Substitutions in a nanobody against a dihydroorotate dehydrogenase subunit

A glutamate sits in a helical stretch of the target, with a leucine on one side and a second glutamate on the other. Around it lie aromatic loop residues, more acidic side chains and a strand bearing an arginine. The protein is the electron transfer subunit of dihydroorotate dehydrogenase from Eubacteriales, and the binder is a 124-residue nanobody. Every structure and binding outcome here is computed, not measured.

Target sequence: MRKTIFTLERTRQLAGDVWELTLAGDTSAVTAPGQFVNLELPGKFLRRPISVCGWDGGSLTLLVKEAGAGTRELVRLPEGTKLDTLTGLGNGFDVSAAPEGAVLVGGGIGIAPLYGLAKRMLEAGRKPAAVLGFRSGEDAFYLEEFAALGLELRPASEDGSLGTKGFVTDALKNLPDCRYVLACGPAPMLRAV

Starting nanobody: QVQLQESGGGLVQAGGSLRLSCAASGRTLSNYASGWFRQAPGKEREFVAAIRAIVDITYDADSVKGRFAISRDNAKNTVYLQMNSLKPEDTAVYYCAASNSTGGLRSEEIYNYWGQGTQVTVSS

Predicted complex (target, then binder):
């Protein structure tokens, strides 16, 4: 656990209410995919933990969904803003426990920690598949980033405008020999998986 | 930095077709979302179409749906707007734009790079 100053270097919009933030600072306390951070804005503390999407060499990537006044303020901060950041929170995923051919199932902001896990699995020589569920293709985010990893990617949308029409479970039916599933997302998705 | 140059505008009869081109230099467009916007005299600039980076997800304004199609040729570092069944109300300056973002592509605020525009005039 480490509290230190990060500099907000880049903000970009991924979907209507989802943003990617890139922070520069001391990432040495981030040790596993699926860990999270707490942020302190100028003049206030954000209570909502934010999952680590990725980290490397002093760069920290977070995906932030606008859910209230604090997160709306966060995604509108100018580049260069200093943010006191608590890192090294949570146990994260045990990458060694995820076998070859594991299927990562993500919905909503739960896609963020699964991206970090997928990268670490690939670095360890294990290739996962990813099933990402959205309400519509217009709401979809991080598809480009997952595609660039080169893994099997199956998007699903409830309205059928992207990938498999339906829930993530419908897209899972099209994957051969699915023996290990790791899911991250909203409770209705987790109940269905 | 990416620099954008539109071409292919001109005068066309109603019902006709044009293809606009947006050539990029400095950086490849394959890593950027690309969009087309237009501005008629006395009106605000409005969204026409966009295409995401890497994935082939496109967005169209309702006013052009079924008539215009955005596409990309990565080998030529160029984005196109195919404009069919043109109407006099399509008369405007058309601008090409690019962004690092993948969401909010209908809003001009997320686009970081803009071309100078090309005039399209549709006569009745």
């Amino acid at each position: 656990m480490r509290k230190t100053i990060f500099t907000l270097e880049r903000t970009r919009q991924l979907a209507g209410d989802v943003w990617e933030l890139t922070l520069a600072g001391d990432t040495s306390a981030v040790t596993a995919p699926g860990q999270f951070v707490n942020l302190e804005l100028p003049g206030k503390f954000l209570r909502r933990p934010i999952s680590v999407c990725g980290w490397d060499g002093g760069s920290l990537t977070l995906l932030v969904k606008e859910a209230g006044a604090g997160t709306r303020e966060l995604v509108r901060l100018p580049e260069g803003t200093k943010l006191d950041t608590l890192t090294g929170l949570g146990n994260g995923f045990d990458v060694s426990a995820a076998p070859e051919g594991a299927v990562l199932v993500g919905g909503g902001i739960g896609i963020a920690p699964l991206y970090g896990l997928a990268k670490r699995m690939l670095e360890a020589g294990r290739k996962p598949a990813a099933v990402l569920g959205f309400r519509s293709g217009e709401d979809a985010f991080y598809l480009e980033e997952f595609a660039a990893l080169g893994l099997e990617l199956r998007p699903a949308s409830e309205d059928g405008s992207l990938g498999t029409k339906g829930f993530v479970t419908d897209a899972l039916k099209n994957l051969p020999d699915c023996r290990y599933v790791l899911a991250c997302g909203p409770a209705p998705m987790l109940r269905a998986v | 930095q990416v620099q954008l140059q539109e071409s292919g505008g001109g005068l066309v009869q109603a019902g006709g077709s044009l293809r606009l081109s947006c050539a990029a230099s400095g950086r490849t467009l394959s890593n950027y979302a690309s969009g087309w916007f237009r501005q008629a005299p006395g009106k605000e600039r409005e969204f026409v179409a966009a295409i995401r980076a890497i994935v082939d997800i496109t967005y169209d304004a309702d006013s052009v749906k079924g008539r215009f199609a955005i596409s990309r040729d990565n080998a030529k570092n160029t984005v196109y707007l195919q404009m069919n069944s043109l109407k006099p109300e399509d008369t405007a300056v058309y601008y090409c734009a690019a962004s690092n973002s993948t969401g909010g592509l209908r809003s001009e605020e997320i686009y970081n790079y803009w071309g100078q525009g090309t005039q399209v005039t549709v006569s009745s």

Numbering runs sequentially along each chain, with no antibody scheme. Each mutant is made from the baseline, the best design so far, and compared with it. The first baseline is the starting nanobody, which has no reliable placement on the target.

We begin in CDR3 with Thr102 to Lys and Gly103 to His, and the mutant is predicted to bind more weakly. Neither it nor its parent docks convincingly, so there are no contacts to explain the drop. Both substitutions are discarded.

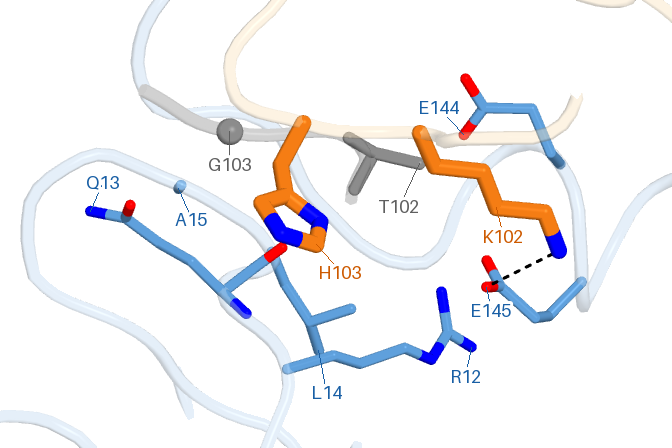
Thr102 to Lys and Gly103 to His near target Arg12, Leu14 and Glu144, with old side chains gray, new ones orange and target residues blue. Dashes in these pictures mark polar contacts in a single prediction; the text follows the consensus of the predictions, so the two can differ.

With Thr102 to Lys, Gly103 to His and Gly104 to Arg together, predicted affinity is again lower. The placement remains uncertain. Adding basic residues to this loop is apparently not enough, despite the acidic side chains on the target, and the baseline stays.

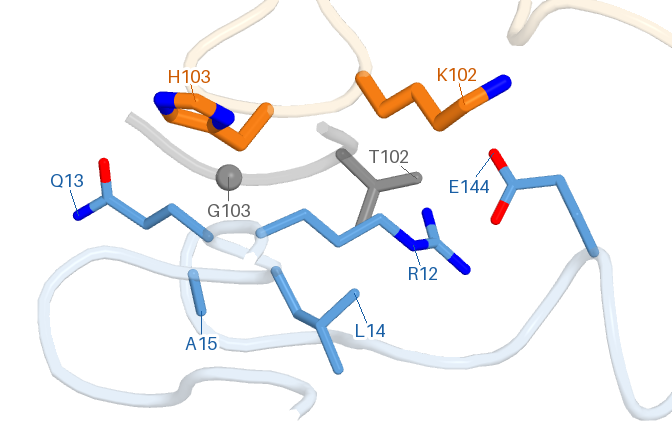
Thr102 to Lys and Gly103 to His in the triple mutant, with target Arg12, Gln13 and Glu144.

Next come Ser101 to Glu, Gly103 to Tyr and Gly104 to Arg, and the modelled interaction gets stronger. A defined complex appears. Glu101 forms a salt bridge with target Arg12. Tyr103 lies against target Arg12, Leu14, Phe141 and Glu145, and hydrogen bonds to Glu145 and the backbone of Tyr142, while Arg104 only grazes target Gln13. An aromatic ring with a polar tip plausibly suits this mixed surface, though the credit cannot be divided. All three are carried forward.

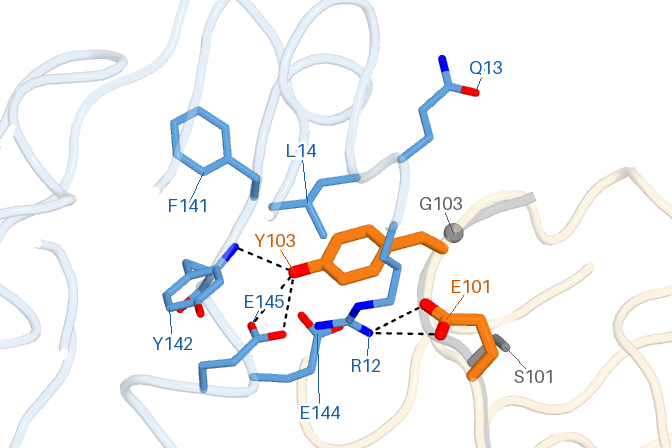
Gly103 to Tyr and Ser101 to Glu, with the old binder superimposed on the new pose, beside target Arg12, Phe141 and Glu145.

Ala53 to Arg in CDR2, paired with Ser107 to His in CDR3, is predicted to stabilize the complex. Ala53 hardly reaches target Glu144, whereas the longer, positive arginine rests against it. Position 107 makes no persistent contact before or after. Elsewhere, Tyr103 reaches target Ala15 and Arg104 gains a hydrogen bond to Gln13. Arg53 is the likelier contributor, but is not tested alone. This becomes the baseline.

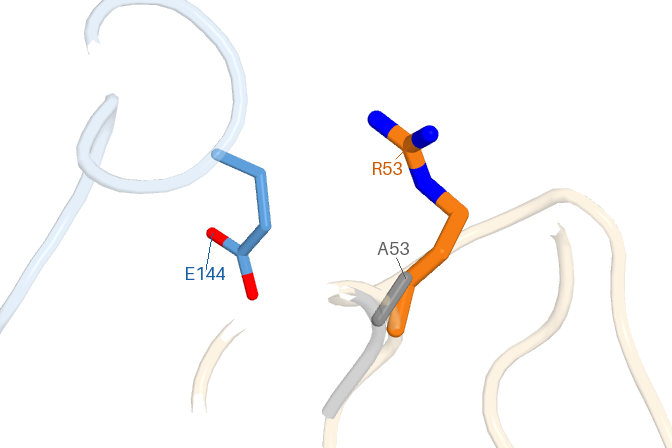
Ala53 to Arg beside target Glu144.

The combination of Ile57 to Asn, Thr102 to Ala and Arg104 to Leu is predicted to bind much more weakly, and loses its defined placement. In the baseline, Ile57 in CDR2 contacts target Leu162, Thr102 hydrogen bonds to Glu144, and Arg104 to Gln13. A polar residue replaces a hydrophobic partner while two hydrogen-bonding side chains disappear, and any of these could be responsible. None is kept.

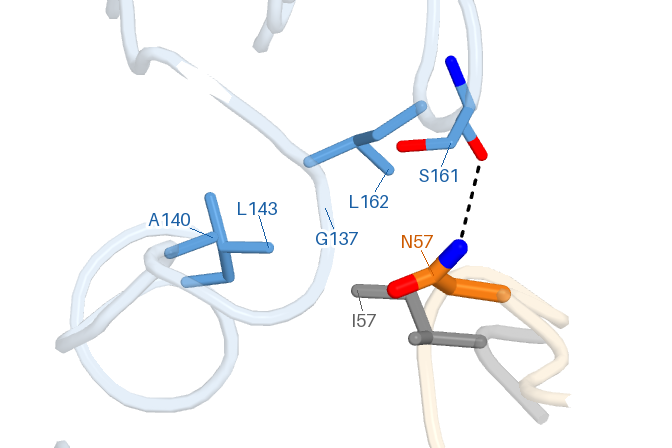
Ile57 to Asn among target Leu143, Ser161 and Leu162.

For Arg53 to Val, Ile54 to Ser and Glu101 to Pro, predicted affinity is far lower. Arg53 and Ile54 both lean on target Glu144 in the baseline, and Glu101 pairs with target Arg12. The mutant shortens both CDR2 side chains and puts an uncharged, rigid proline in CDR3. It has no trustworthy pose to show which change matters, and is dropped.

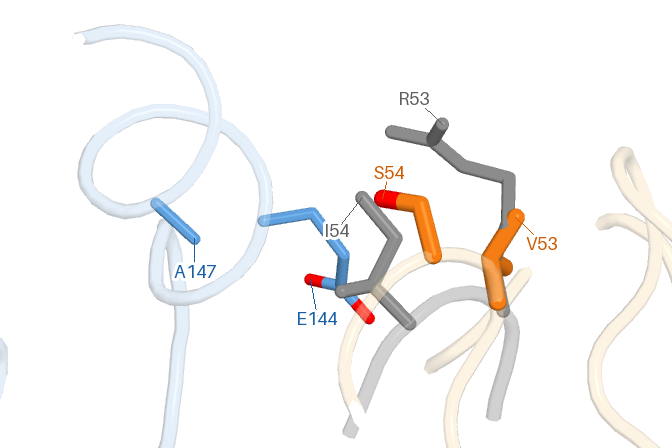
Ile54 to Ser and Arg53 to Val near target Glu144 and Ala147.

Arg52 to Leu with Tyr59 to His, both in CDR2, is predicted to destabilize the complex severely. Arg52 makes a salt bridge to target Glu144 and a hydrogen bond to the Ala140 backbone, and a leucine side chain can make neither. Tyr59 covers target Glu138 with a larger ring than histidine offers. The mutant no longer docks reliably, so the baseline holds.

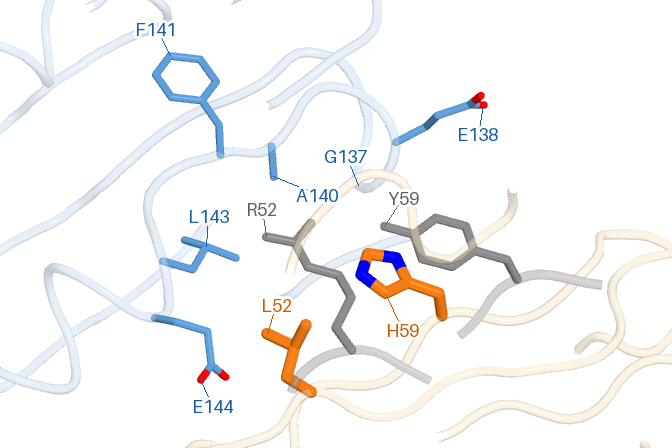
Arg52 to Leu and Tyr59 to His with target Glu138, Ala140 and Glu144.

When Thr102 goes to Lys and Tyr103 to His, the modelled interaction gets much weaker. No clear pose survives. Thr102 loses the hydroxyl suited to its bond with target Glu144, and the broad ring spanning target Arg12, Leu14, Ala15 and Phe141 becomes smaller. Lysine complements glutamate in charge, but may be too long here. The two effects cannot be separated, and the pair is rejected.

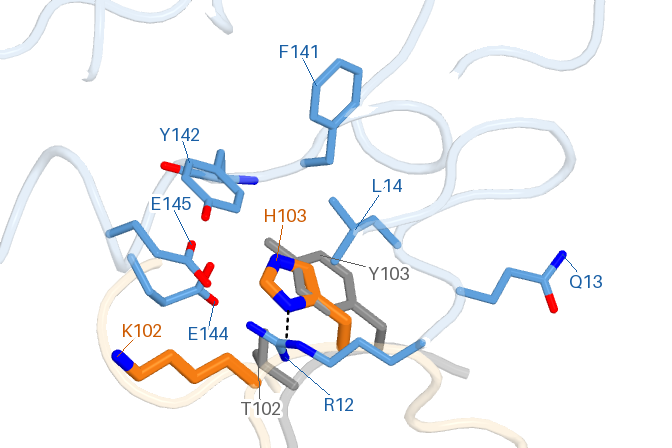
Tyr103 to His and Thr102 to Lys with target Leu14, Phe141 and Glu144.

A mutant carrying Arg52 to Tyr, Ile54 to Ser and Thr102 to Lys is far inferior by the score. All three original residues touch target Glu144, through a salt bridge, packing and a hydrogen bond respectively. Changing them at once may leave too little to hold that glutamate, and the placement becomes uncertain. The baseline is unchanged.

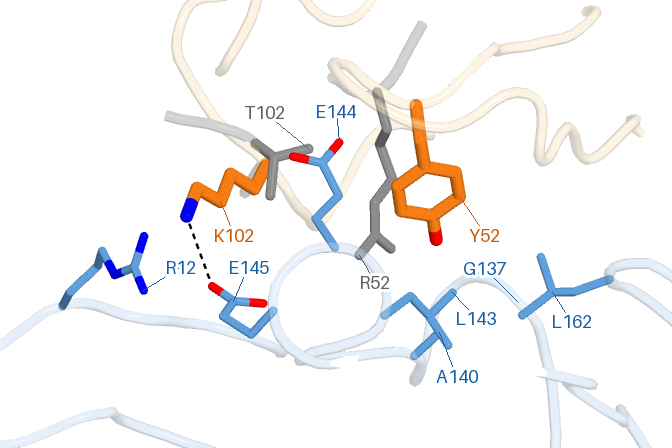
Arg52 to Tyr and Thr102 to Lys around target Leu143, Glu144 and Glu145.

Arg52 to Met, Ile54 to Asp and Val55 to Phe together give a much lower predicted affinity. Methionine cannot keep the salt bridge to target Glu144, and aspartate brings a like charge to a position touching it. Phenylalanine adds bulk where Val55 fits against target Leu143 and Glu144. Without a dependable pose these remain inferences, and the mutant is set aside.

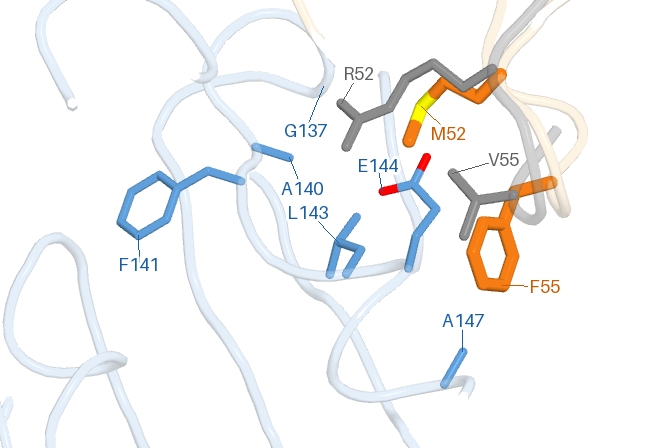
Arg52 to Met and Val55 to Phe, superimposed on the baseline pose, near target Leu143, Glu144 and Ala147.

Arg52 to Tyr on its own is predicted to bind more weakly. The nanobody still docks, but shifts. Tyr52 gives up the arginine's bonds to target Ala140 and Glu144 and lies against Leu143 and Glu144. Arg53 takes over the salt bridge, and the backbones of Arg53 and Ile54 hydrogen bond to Glu144. CDR3 seems to pay for this, since Thr102 loses its bond to Glu144 and Tyr103 leaves target Arg12 and Ala15. The baseline retains Arg52.

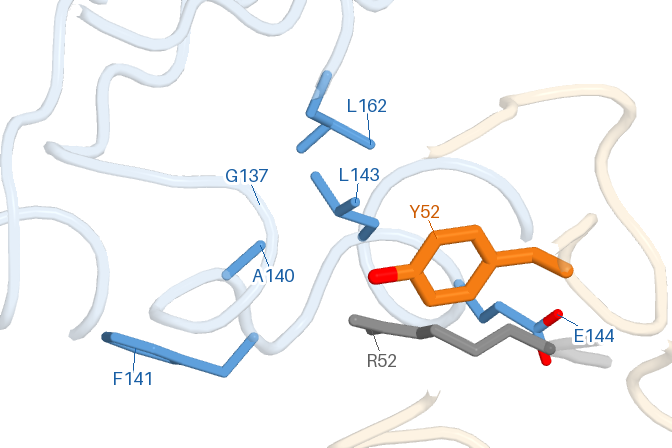
Arg52 to Tyr beside target Ala140, Leu143 and Glu144.

With Arg53 to Asn and Tyr103 to Asp, the modelled interaction weakens sharply and no reliable pose is found. Asparagine removes a positive charge beside target Glu144. Aspartate replaces the ring on target Leu14 and Phe141 with a carboxylate that would probably repel Glu145, the tyrosine's hydrogen-bond partner. Neither is adopted.

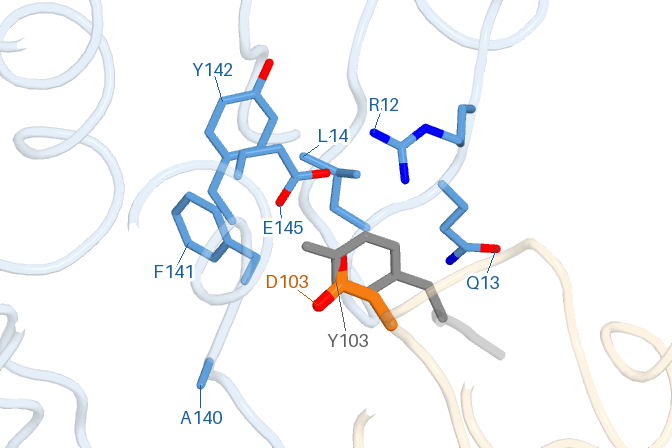
Tyr103 to Asp among target Leu14, Phe141 and Glu145.

Combining Arg52 to Tyr with Tyr103 to His is predicted to stabilize the complex. The pose shifts again. Tyr52 trades the arginine's polar bonds for packing on target Leu143, Glu144 and Leu162, while the Arg53 side chain and the backbones of Arg53 and Ile54 engage Glu144. His103 keeps the contacts with target Leu14, Phe141 and the Tyr142 backbone. Glu101 lets go of target Arg12, and Thr102 loses its hydrogen bond.

Only His103 distinguishes this from the single Tyr52 mutant, so histidine is what tips the balance in this background. Its smaller ring may fit the shifted pose better. Both substitutions enter the baseline.

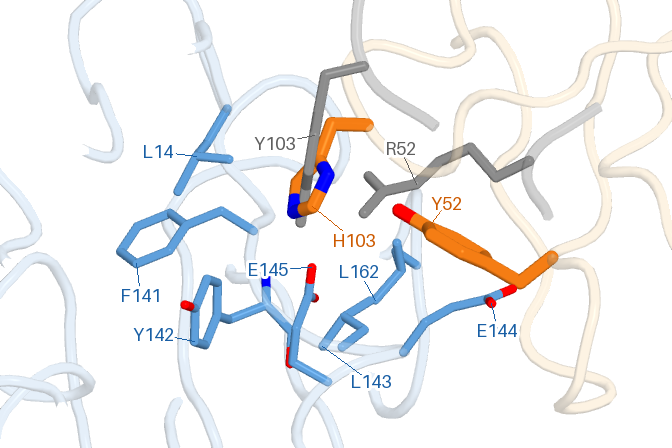
Tyr103 to His and Arg52 to Tyr with target Leu14, Phe141, Glu144 and Leu162.

Ile54 to Ser leaves predicted affinity about the same. Isoleucine contacts target Glu144, Ala147 and Ala148. Serine gives up that packing but keeps the backbone bond to Glu144 and adds another through its hydroxyl, while the Arg53 salt bridge is lost. The gains and losses appear to cancel, and Ile54 stays.

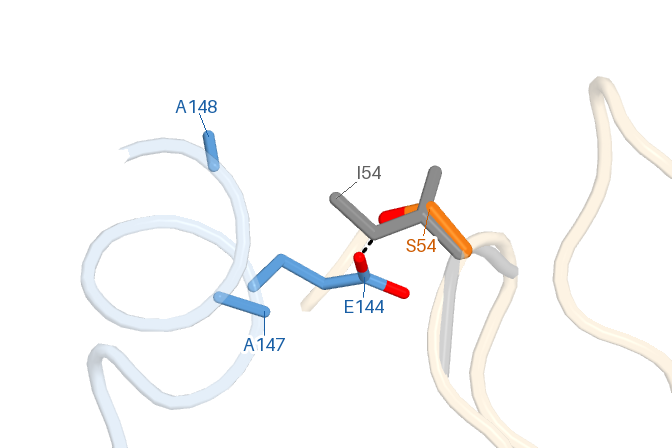
Ile54 to Ser next to target Glu144, Ala147 and Ala148.

The CDR3 substitution Arg106 to Gly is predicted to bind more tightly. Arg106 rests on target Glu138 without a salt bridge, and glycine has no lasting contact. Tyr59 now hydrogen bonds to Glu138, and framework Lys65 settles against target Ser161. Removing the long side chain may let neighbouring residues approach more closely, despite the loss of a seemingly favorable charge. Gly106 is carried forward.

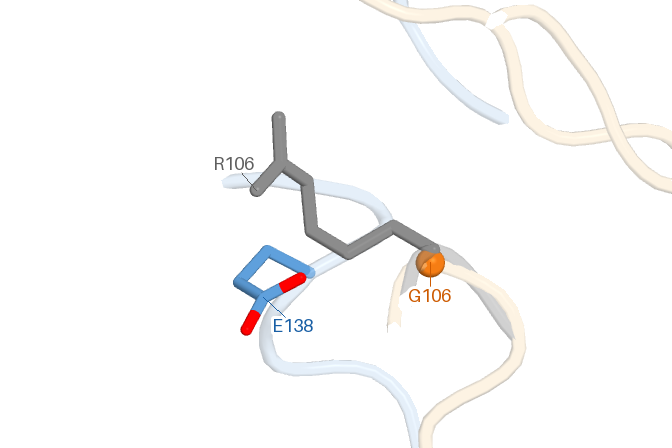
Arg106 to Gly beside target Glu138.

For Tyr52 to Phe with Arg104 to Gly, the modelled interaction gets much weaker. Phe52 keeps the contacts with target Leu143, Glu144 and Leu162. Gly104 loses the arginine's hydrogen bond to target Gln13 and its packing along Gln13, Leu14 and Ala15. His103 picks up contacts with Gln13, but Ile54 loses its backbone bond to Glu144 and its packing on Ala147 and Ala148. Losing Arg104 looks the likelier cause, although the missing tyrosine hydroxyl may also matter. The baseline stands.

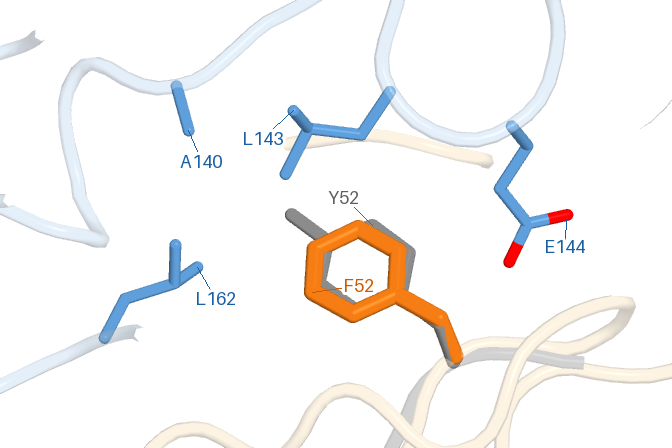
Tyr52 to Phe with target Leu143, Glu144 and Leu162.

Tyr52 to Arg, Ile54 to Phe and Arg104 to Tyr are together predicted to destabilize the complex greatly, leaving no credible placement. Arginine removes the ring from target Leu143 and Leu162, phenylalanine may crowd Ala147 and Ala148, and tyrosine replaces the flexible partner of Gln13. The contacts cannot single out a cause, and the mutant is discarded.

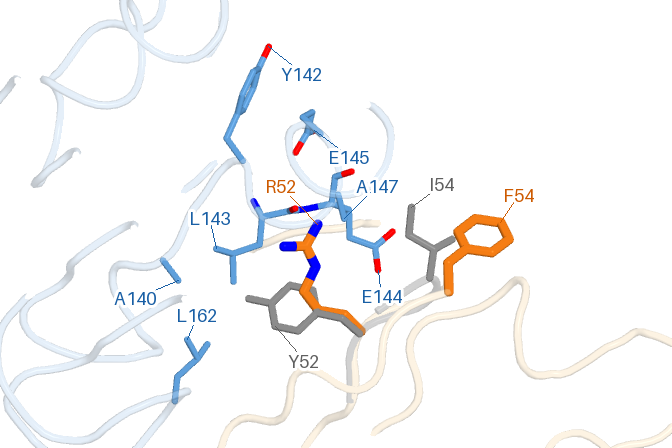
Ile54 to Phe and Tyr52 to Arg, superimposed on the baseline pose, near target Glu144, Ala147 and Leu162.

The best design overall is the Gly106 mutant, which also differs from the start by Tyr52, Arg53, Glu101, His103, Arg104 and His107. It is predicted to bind far more tightly than the starting nanobody, with a confidently modelled interface.

Final nanobody: QVQLQESGGGLVQAGGSLRLSCAASGRTLSNYASGWFRQAPGKEREFVAAIYRIVDITYDADSVKGRFAISRDNAKNTVYLQMNSLKPEDTAVYYCAASNETHRLGHEEIYNYWGQGTQVTVSS

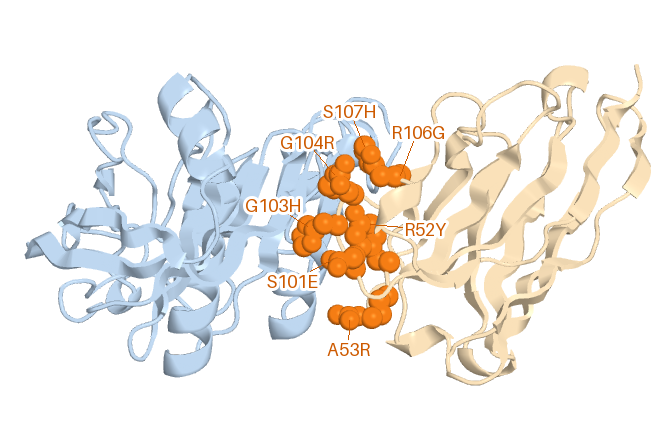
The final complex, with the target pale blue, the binder pale orange and side chains that differ from the start as orange spheres.

The predictions favor a binder that surrounds target Glu144, with a salt bridge from Arg53, backbone hydrogen bonds from positions 53 and 54, and Thr102 alongside. The nearby hydrophobic surface suits an aromatic residue at 52 against target Leu143 and Leu162, Ile57 against those leucines and Pro155, and modest side chains at 54 and 55 against Ala147. Serine is tolerated at 54.

In CDR3 they favor a hydrogen-bonding ring at 103, lying on target Leu14 and Phe141 and bonding to Glu145 and the Tyr142 backbone. It is chosen together with position 52, since Tyr52 pays off with histidine there and not with tyrosine. Arg104 supplies the long polar side chain that follows the target strand from Gln13 to Ala15. Glycine is preferred to arginine at 106, and in the final model Tyr59 and His107 hydrogen bond to target Glu138. Framework Asp60 and Lys65 hold the target loop at Asp159 and Ser161, although binder Asp62 sits close to the like-charged Asp159, a possible liability that is untested.

The predictions argue against lysine at 102, acidic residues at 54 or 103, phenylalanine at 54 or 55, and giving up Arg53 or Arg104, though each was tried only alongside other substitutions. Positive charge on this acidic site seems to help only where the side chain also fits.